# Designing a minibinder for NP_4416A

The target is the DNA-binding protein NP_4416A from Halobacteria, possibly just one domain of it: MSGEPTDEDLEELRKKKMEQLKEQGGEGQSEAAEAQRQQAEAQKKAILRKTLTDGARKRLNTVQMSKPQFGEKVEQQIVALAQSGRIQGKIDEEKMKELLQEMKPDSQSFDIKRR

The starting design is a helical minibinder of 77 residues: SREGERELIEMLKEKLDAAARSGDGSIDVYREIYILLRLLEAITDDEELRRMVKPLIDRAKRLIREKKARREEEANQ

Folding the sequences together gives this model.
Amino acid sequence: MSGEPTDEDLEELRKKKMEQLKEQGGEGQSEAAEAQRQQAEAQKKAILRKTLTDGARKRLNTVQMSKPQFGEKVEQQIVALAQSGRIQGKIDEEKMKELLQEMKPDSQSFDIKRR
Amino acid sequence: SREGERELIEMLKEKLDAAARSGDGSIDVYREIYILLRLLEAITDDEELRRMVKPLIDRAKRLIREKKARREEEANQ
Repeated sequence: MSGEPTDEDLEELRKKKMEQLKEQGGEGQSEAAEAQRQQAEAQKKAILRKTLTDGARKRLNTVQMSKPQFGEKVEQQIVALAQSGRIQGKIDEEKMKELLQEMKPDSQSFDIKRR
Repeated sequence: SREGERELIEMLKEKLDAAARSGDGSIDVYREIYILLRLLEAITDDEELRRMVKPLIDRAKRLIREKKARREEEANQ
């Protein structure tokens, strides 16, 4: 099944959105800030590819679509671990599935008071 | 590396101990440590390191539950 999006497919979509935005308004400052954001996103994607197998990344992407706050927090911690320089292994799809299932919030009992 | 992973486990244990001792640890702090421990358990190929991580995971889960229960008890009072 080759119809699932890859990291490269997602990056291509972001590039298309960037090109649409370039044509108008705020080009000077907006372009510089967006270029730095694109670089940061590309670095994050490279880190994720080194730390996760393709299947694990797809599982994380699926969770990010359905539970975006939870998925983003998991992604942030993966990046932090990888950047620590203290790990070398990868998380494969089965391990990612297990850990996401164990950590996913109960929709009603996981509400953190937001104040 | 195994040495790097062991160092990270010890750092996370110290962070968990410090947050629990101070009483200022928010539930978010315990959850971040819990996520990191679960990720490290998934990454490592070393069974000894997994055995080191598991009790810390259990402890982080208990601390999260205790924070939730205390907030619920206060809401009922």

The site spans the target's helical residues K73, V74, Q77, I78, A80, L81, S84, K95, E98, L99, E102 and M103, and its loop residues R86, I87, Q88 and I91.

Every structure here is predicted, and every verdict on binding is computed from those models rather than measured. Each step mutates the baseline, the best binder so far.

## The hydrophobic patch around L81

Problem 1. Binder M11 grazes target R86, while L36 packs against target Q77 and L81. What do M11F and L36P do?

Solution. The variant scores far below the baseline and has no reliable pose. Proline probably disrupts helix 2, though F11 may contribute.

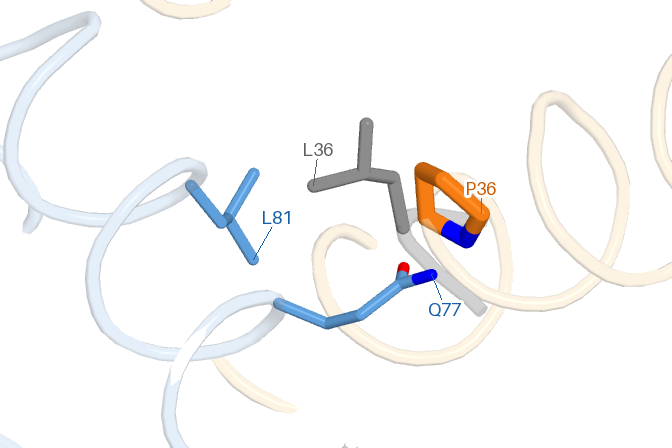
L36P beside target Q77 and L81, with the old side chain gray, the new one orange and target residues blue. Throughout, dashed lines are the polar contacts of just the one model drawn; the text counts only contacts that most of the models share.

Problem 2. Binder L8 rests on target L81 and R86, I27 has no steady partner, and L39 contacts target Q77, I78, L81 and L99. How do L8Q, I27L and L39K fare?

Solution. They rank far lower, without a dependable pose. Burying lysine among hydrophobic residues is a likely cost.

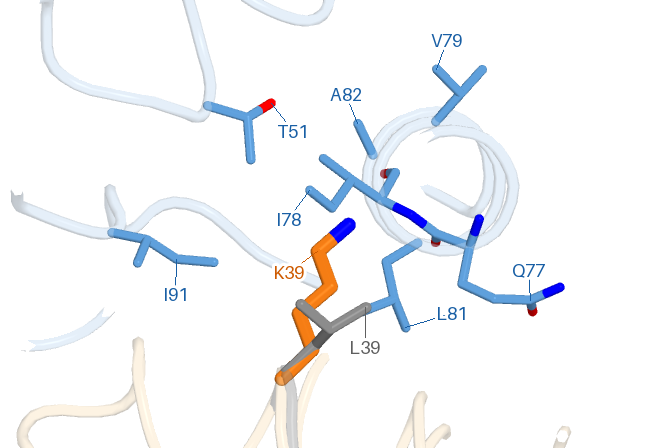
L39K laid onto the earlier pose, near target Q77, I78, L81 and I91.

## The R86 loop and its surroundings

Problem 3. Binder S1 shares a backbone hydrogen bond with target R86, and L36 lies against target Q77 and L81. What follows from S1N and L36R?

Solution. The design scores far below the baseline, and its placement is uncertain. Arginine's broad charged tip may fit poorly beside L81, but neither mutation is isolated.

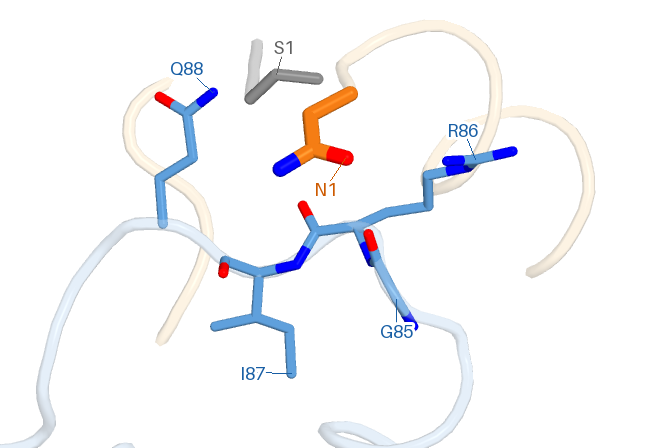
S1N near target G85, R86, I87 and Q88.

Problem 4. Binder S1 bonds to target R86, which G4 only brushes. Where do S1A and G4Q rank?

Solution. Far lower, with no trustworthy pose. The contacts offer little explanation, since alanine can make the same backbone bond.

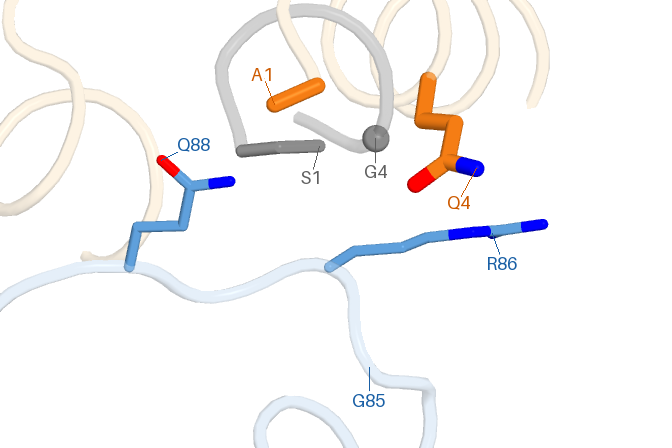
S1A and G4Q near target G85, R86 and Q88.

Problem 5. Binder G4 skims target R86, and R31 has no steady contact. What about G4E with R31I?

Solution. This pair scores far below the baseline and finds no convincing pose. Position 4 may have little room for a long side chain, though that is unproven.

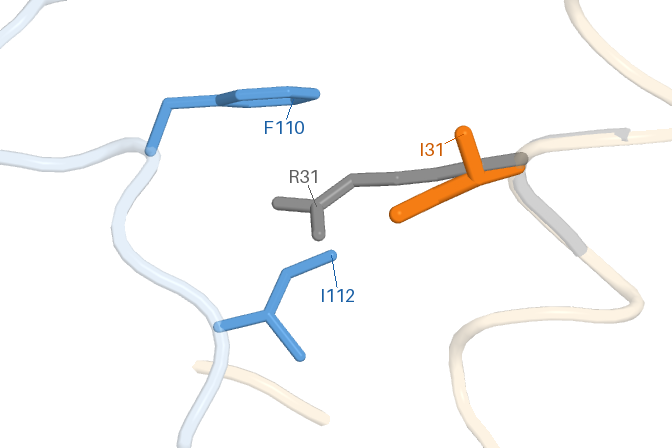
R31I laid onto the earlier pose, with target F110 and I112.

Problem 6. Binder E7 forms a salt bridge with target R86, and Y34 leans on target M103. How do E7W and Y34M compare?

Solution. They rank far lower, and the model cannot place the binder reliably. Tryptophan cannot form the salt bridge, which may be part of the cause.

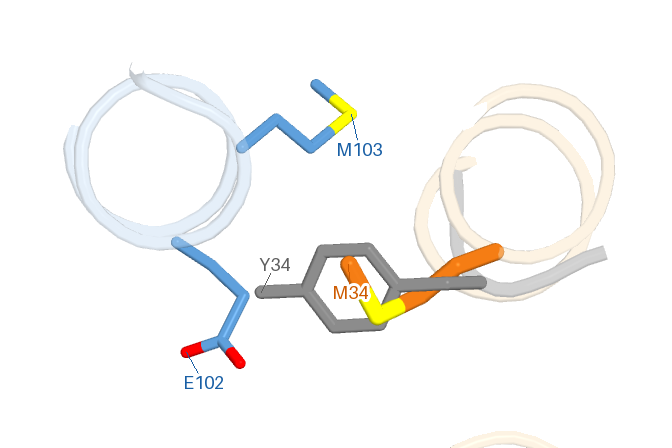
Y34M beside target E102 and M103.

Problem 7. Binder E5 shares a backbone hydrogen bond with target R86 and rests on I87, while L40 grazes target L81 and I87. What do E5M and L40K bring?

Solution. The result scores far below the baseline, with no dependable pose. Lysine may be poorly suited to those hydrophobic neighbors.

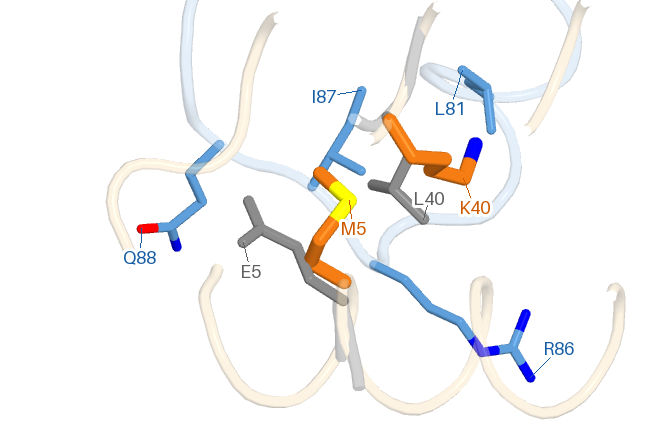
E5M and L40K laid onto the earlier pose, near target L81, R86 and I87.

Problem 8. Binder E5 contacts target R86 and I87, and Y34 contacts target M103. What happens with E5P and Y34R?

Solution. Again the variant ranks far lower and lacks a reliable pose. Proline has no backbone NH and could distort the approach to the loop, while arginine may suit M103 poorly.

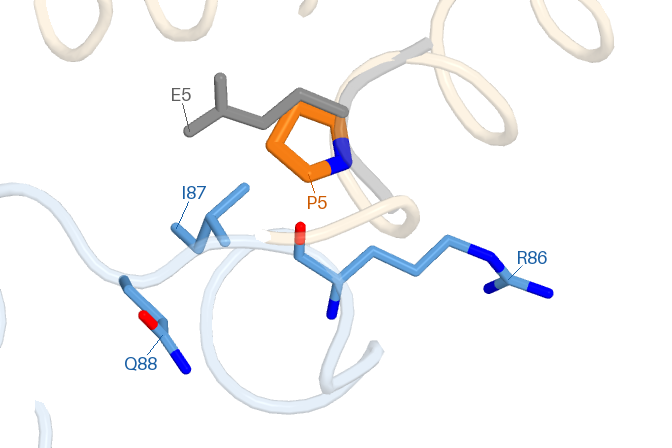
E5P laid onto the earlier pose, beside target R86, I87 and Q88.

## Helix 2 against the target's helices

Problem 9. Binder E32 brushes target Q77, Y34 rests on target M103, and A42 touches target I91 and hydrogen-bonds to K95 through its backbone. How do E32N, Y34A and A42L fare?

Solution. They score above the baseline, and all three carry forward. The pose shifts: N32 meets target K73, A34 keeps M103, and L42 packs against K95. Binder R31 gains target F70 and the M103 backbone, while G4 replaces S1 and E5 in bonding to target R86. Redistributing bulk along helix 2 may seat it better, but the credit cannot be divided.

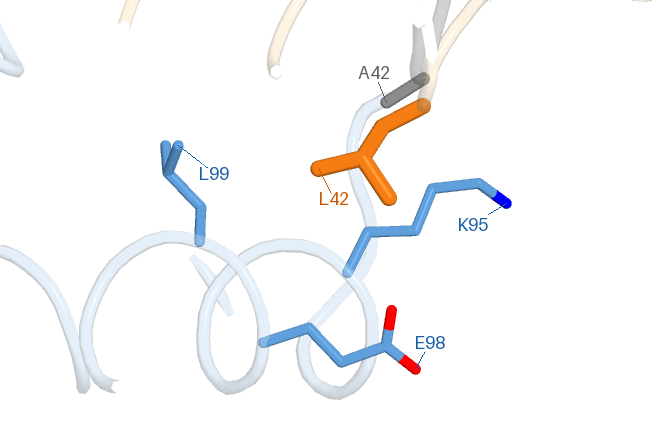
A42L near target K95, E98 and L99, with the old binder laid onto the new pose.

Problem 10. Binder R38 forms salt bridges with target E98 and E102 and lies against L99 and M103. Binder L39 sits among target Q77, I78, L81 and L99. What do R38Y and L39Y do?

Solution. The design ranks far lower, its pose uncertain. Adjacent aromatic rings probably crowd the hydrophobic patch.

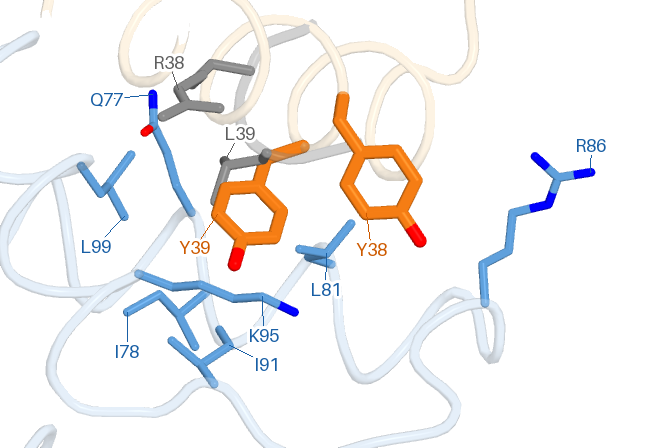
R38Y and L39Y among target I78, L81, K95 and L99.

Problem 11. Binder I35 contacts target F70, V74, Q77 and M103, and L39 occupies the patch at target I78, L81 and L99. How do I35L and L39V compare?

Solution. They score below the baseline. In a shifted pose, L35 trades target F70 for L99, and V39 loses Q77. The shorter valine may underfill the patch, or leucine may be the poorer shape at 35.

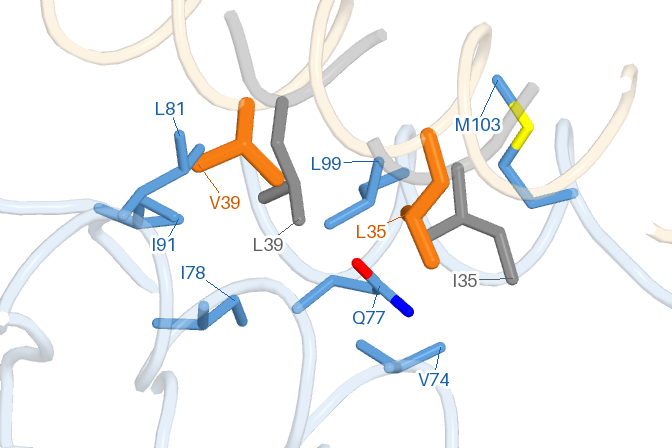
I35L and L39V among target V74, Q77, I78, L81, L99 and M103.

Problem 12. Binder L39 lies against target Q77, I78, L81 and L99, while binder R71 has no steady partner. Where do L39K and R71M rank?

Solution. Far lower, with no credible pose. This repeats step 2 with a different accompanying mutation, strengthening the case against buried charge at 39.

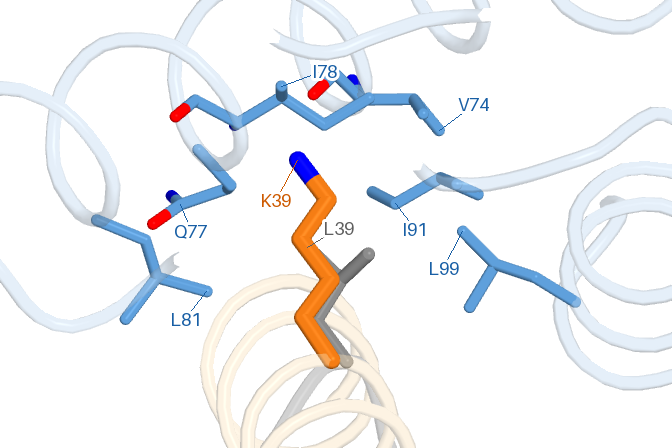
L39K laid onto the earlier pose, among target I78, L81, I91 and L99.

## The charged rim and Q77

Problem 13. Binder R31 contacts target F70, P105 and the M103 backbone. Binder R38 pairs with target E98 and E102 and touches L99 and M103. What follows from R31E and R38V?

Solution. The variant ranks higher and becomes the baseline. The pose shifts, letting binder E31 and D28 form salt bridges with target K73, and binder E7 with target R86. V38 packs against target L99 and E102. The new charge pairing and compact packing plausibly outweigh the lost arginine contacts.

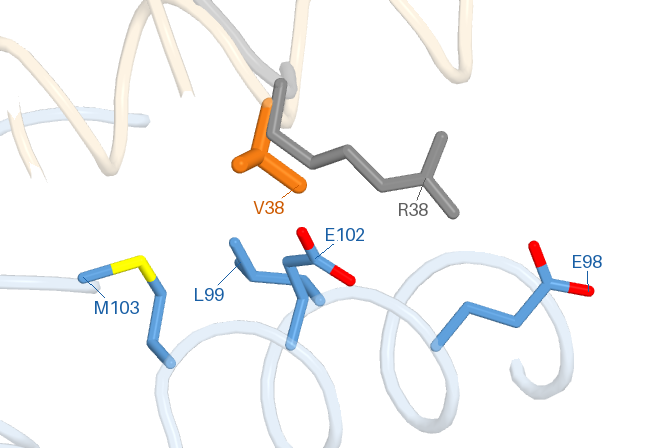
R38V beside target E98, L99, E102 and M103.

Problem 14. Binder L8 rests on target R86, and I35 on target K73, V74, Q77, L99 and M103. What about L8D and I35D?

Solution. The pair scores far below the baseline and yields no reliable pose. Despite the positive charges nearby, both positions probably need nonpolar bulk, and aspartate also favors helices poorly.

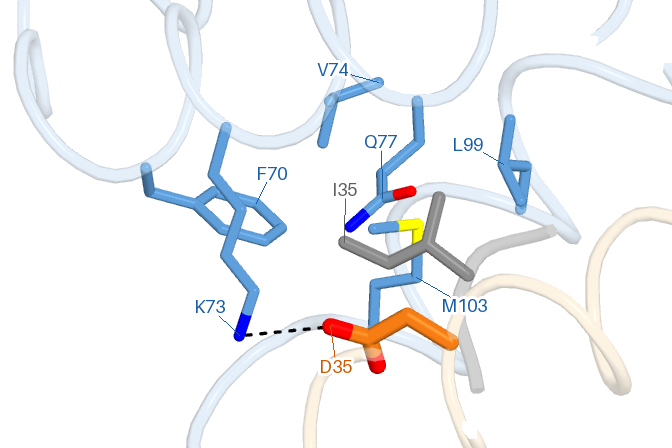
I35D among target K73, V74, Q77, L99 and M103.

Problem 15. Binder D28 forms a salt bridge with target K73, and N32 touches target Q77. How do D28N and N32H fare?

Solution. They rank lower. N28 hydrogen-bonds to K73, and H32 touches K73 and hydrogen-bonds to Q77, but binder E7 loses its bridge to target R86. The neutral bonds apparently do not repay the lost charge pairs.

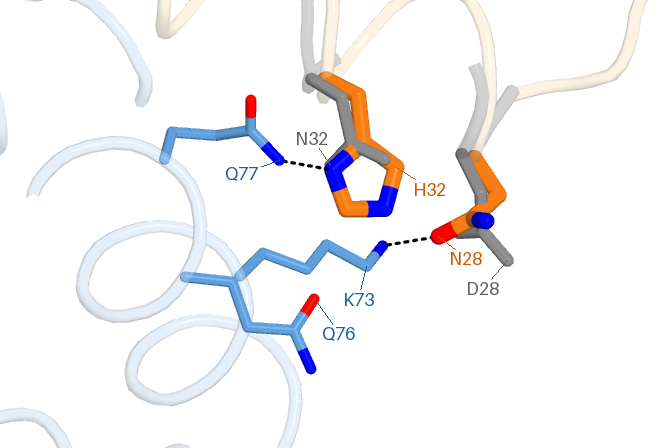
D28N and N32H near target K73, Q76 and Q77.

Problem 16. Binder E31 pairs with target K73, L40 rests on target L81, and binder E72 grazes target I112. What do E31K, L40F and E72K do?

Solution. The design scores far below the baseline. K31 only brushes target K73 and M103, F40 hardly reaches L81, and K72 has no steady contact. Turning attraction to K73 into repulsion is a likely contributor.

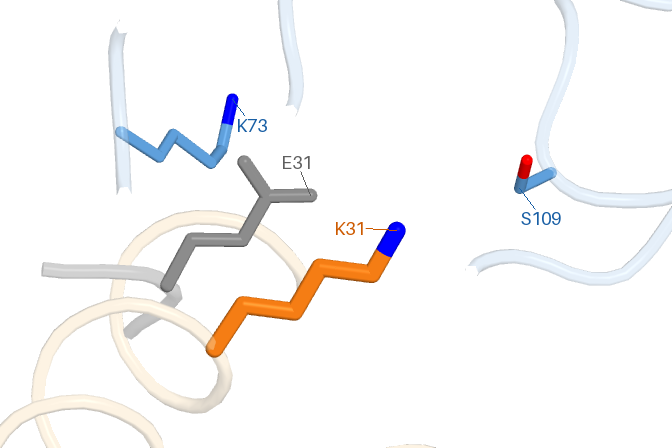
E31K near target K73 and S109.

Problem 17. Binder L36 lies against target Q77 and L81, and L39 against target I78, L81 and L99. How do L36K and L39I compare?

Solution. They rank higher, and both are kept. K36 retains its packing and adds a hydrogen bond to Q77, while I39 keeps leucine's partners. Lysine's slender chain may cover L81 while its tip reaches the polar edge, so charge alone seems not to explain arginine's result in step 3.

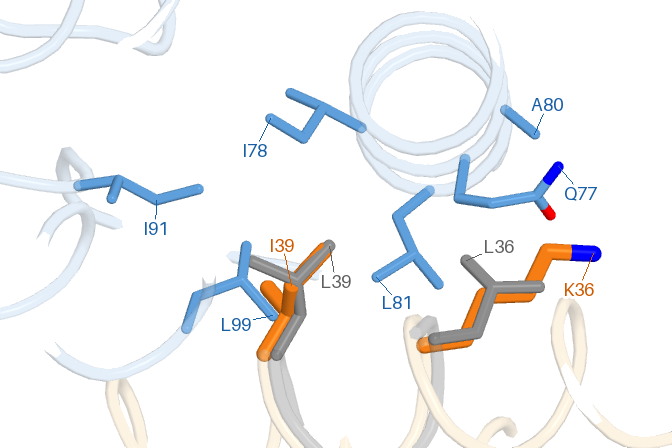
L36K and L39I among target Q77, I78, L81 and L99.

## The whole interface

The best design carries R31E, E32N, Y34A, L36K, R38V, L39I and A42L. It scores far above the start, with a confidently predicted interface.

Its sequence is: SREGERELIEMLKEKLDAAARSGDGSIDVYENIAIKLVILELITDDEELRRMVKPLIDRAKRLIREKKARREEEANQ

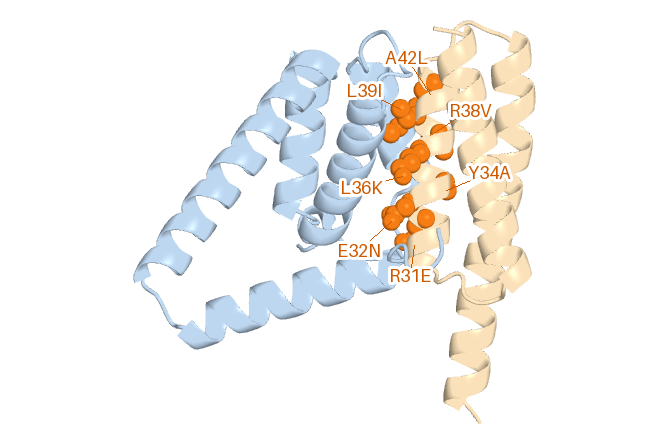
The final complex, with the target pale blue, the binder pale orange and side chains that differ from the start as orange spheres.

What does this target want? Because the mutations come in groups, the preferences for single positions are inferences.

The predictions favor an aliphatic core on binder helix 2: isoleucine at 39 against target I78, L81 and L99, and isoleucine at 35 against target M103. Compact alanine and valine at 34 and 38 flank it, and leucine at 42 reaches target K95, E98 and L99.

At the rim, they favor binder D28 and E31 facing target K73, with binder N32 and K36 hydrogen-bonding to target Q77. Binder E7 pairs with target R86, and L8 packs alongside.

They disfavor charge at binder positions 35 and 39, polar replacements for L8, aromatic rings at 38 and 39 together, proline in the contacting helices, and removing the negative charges that face target K73.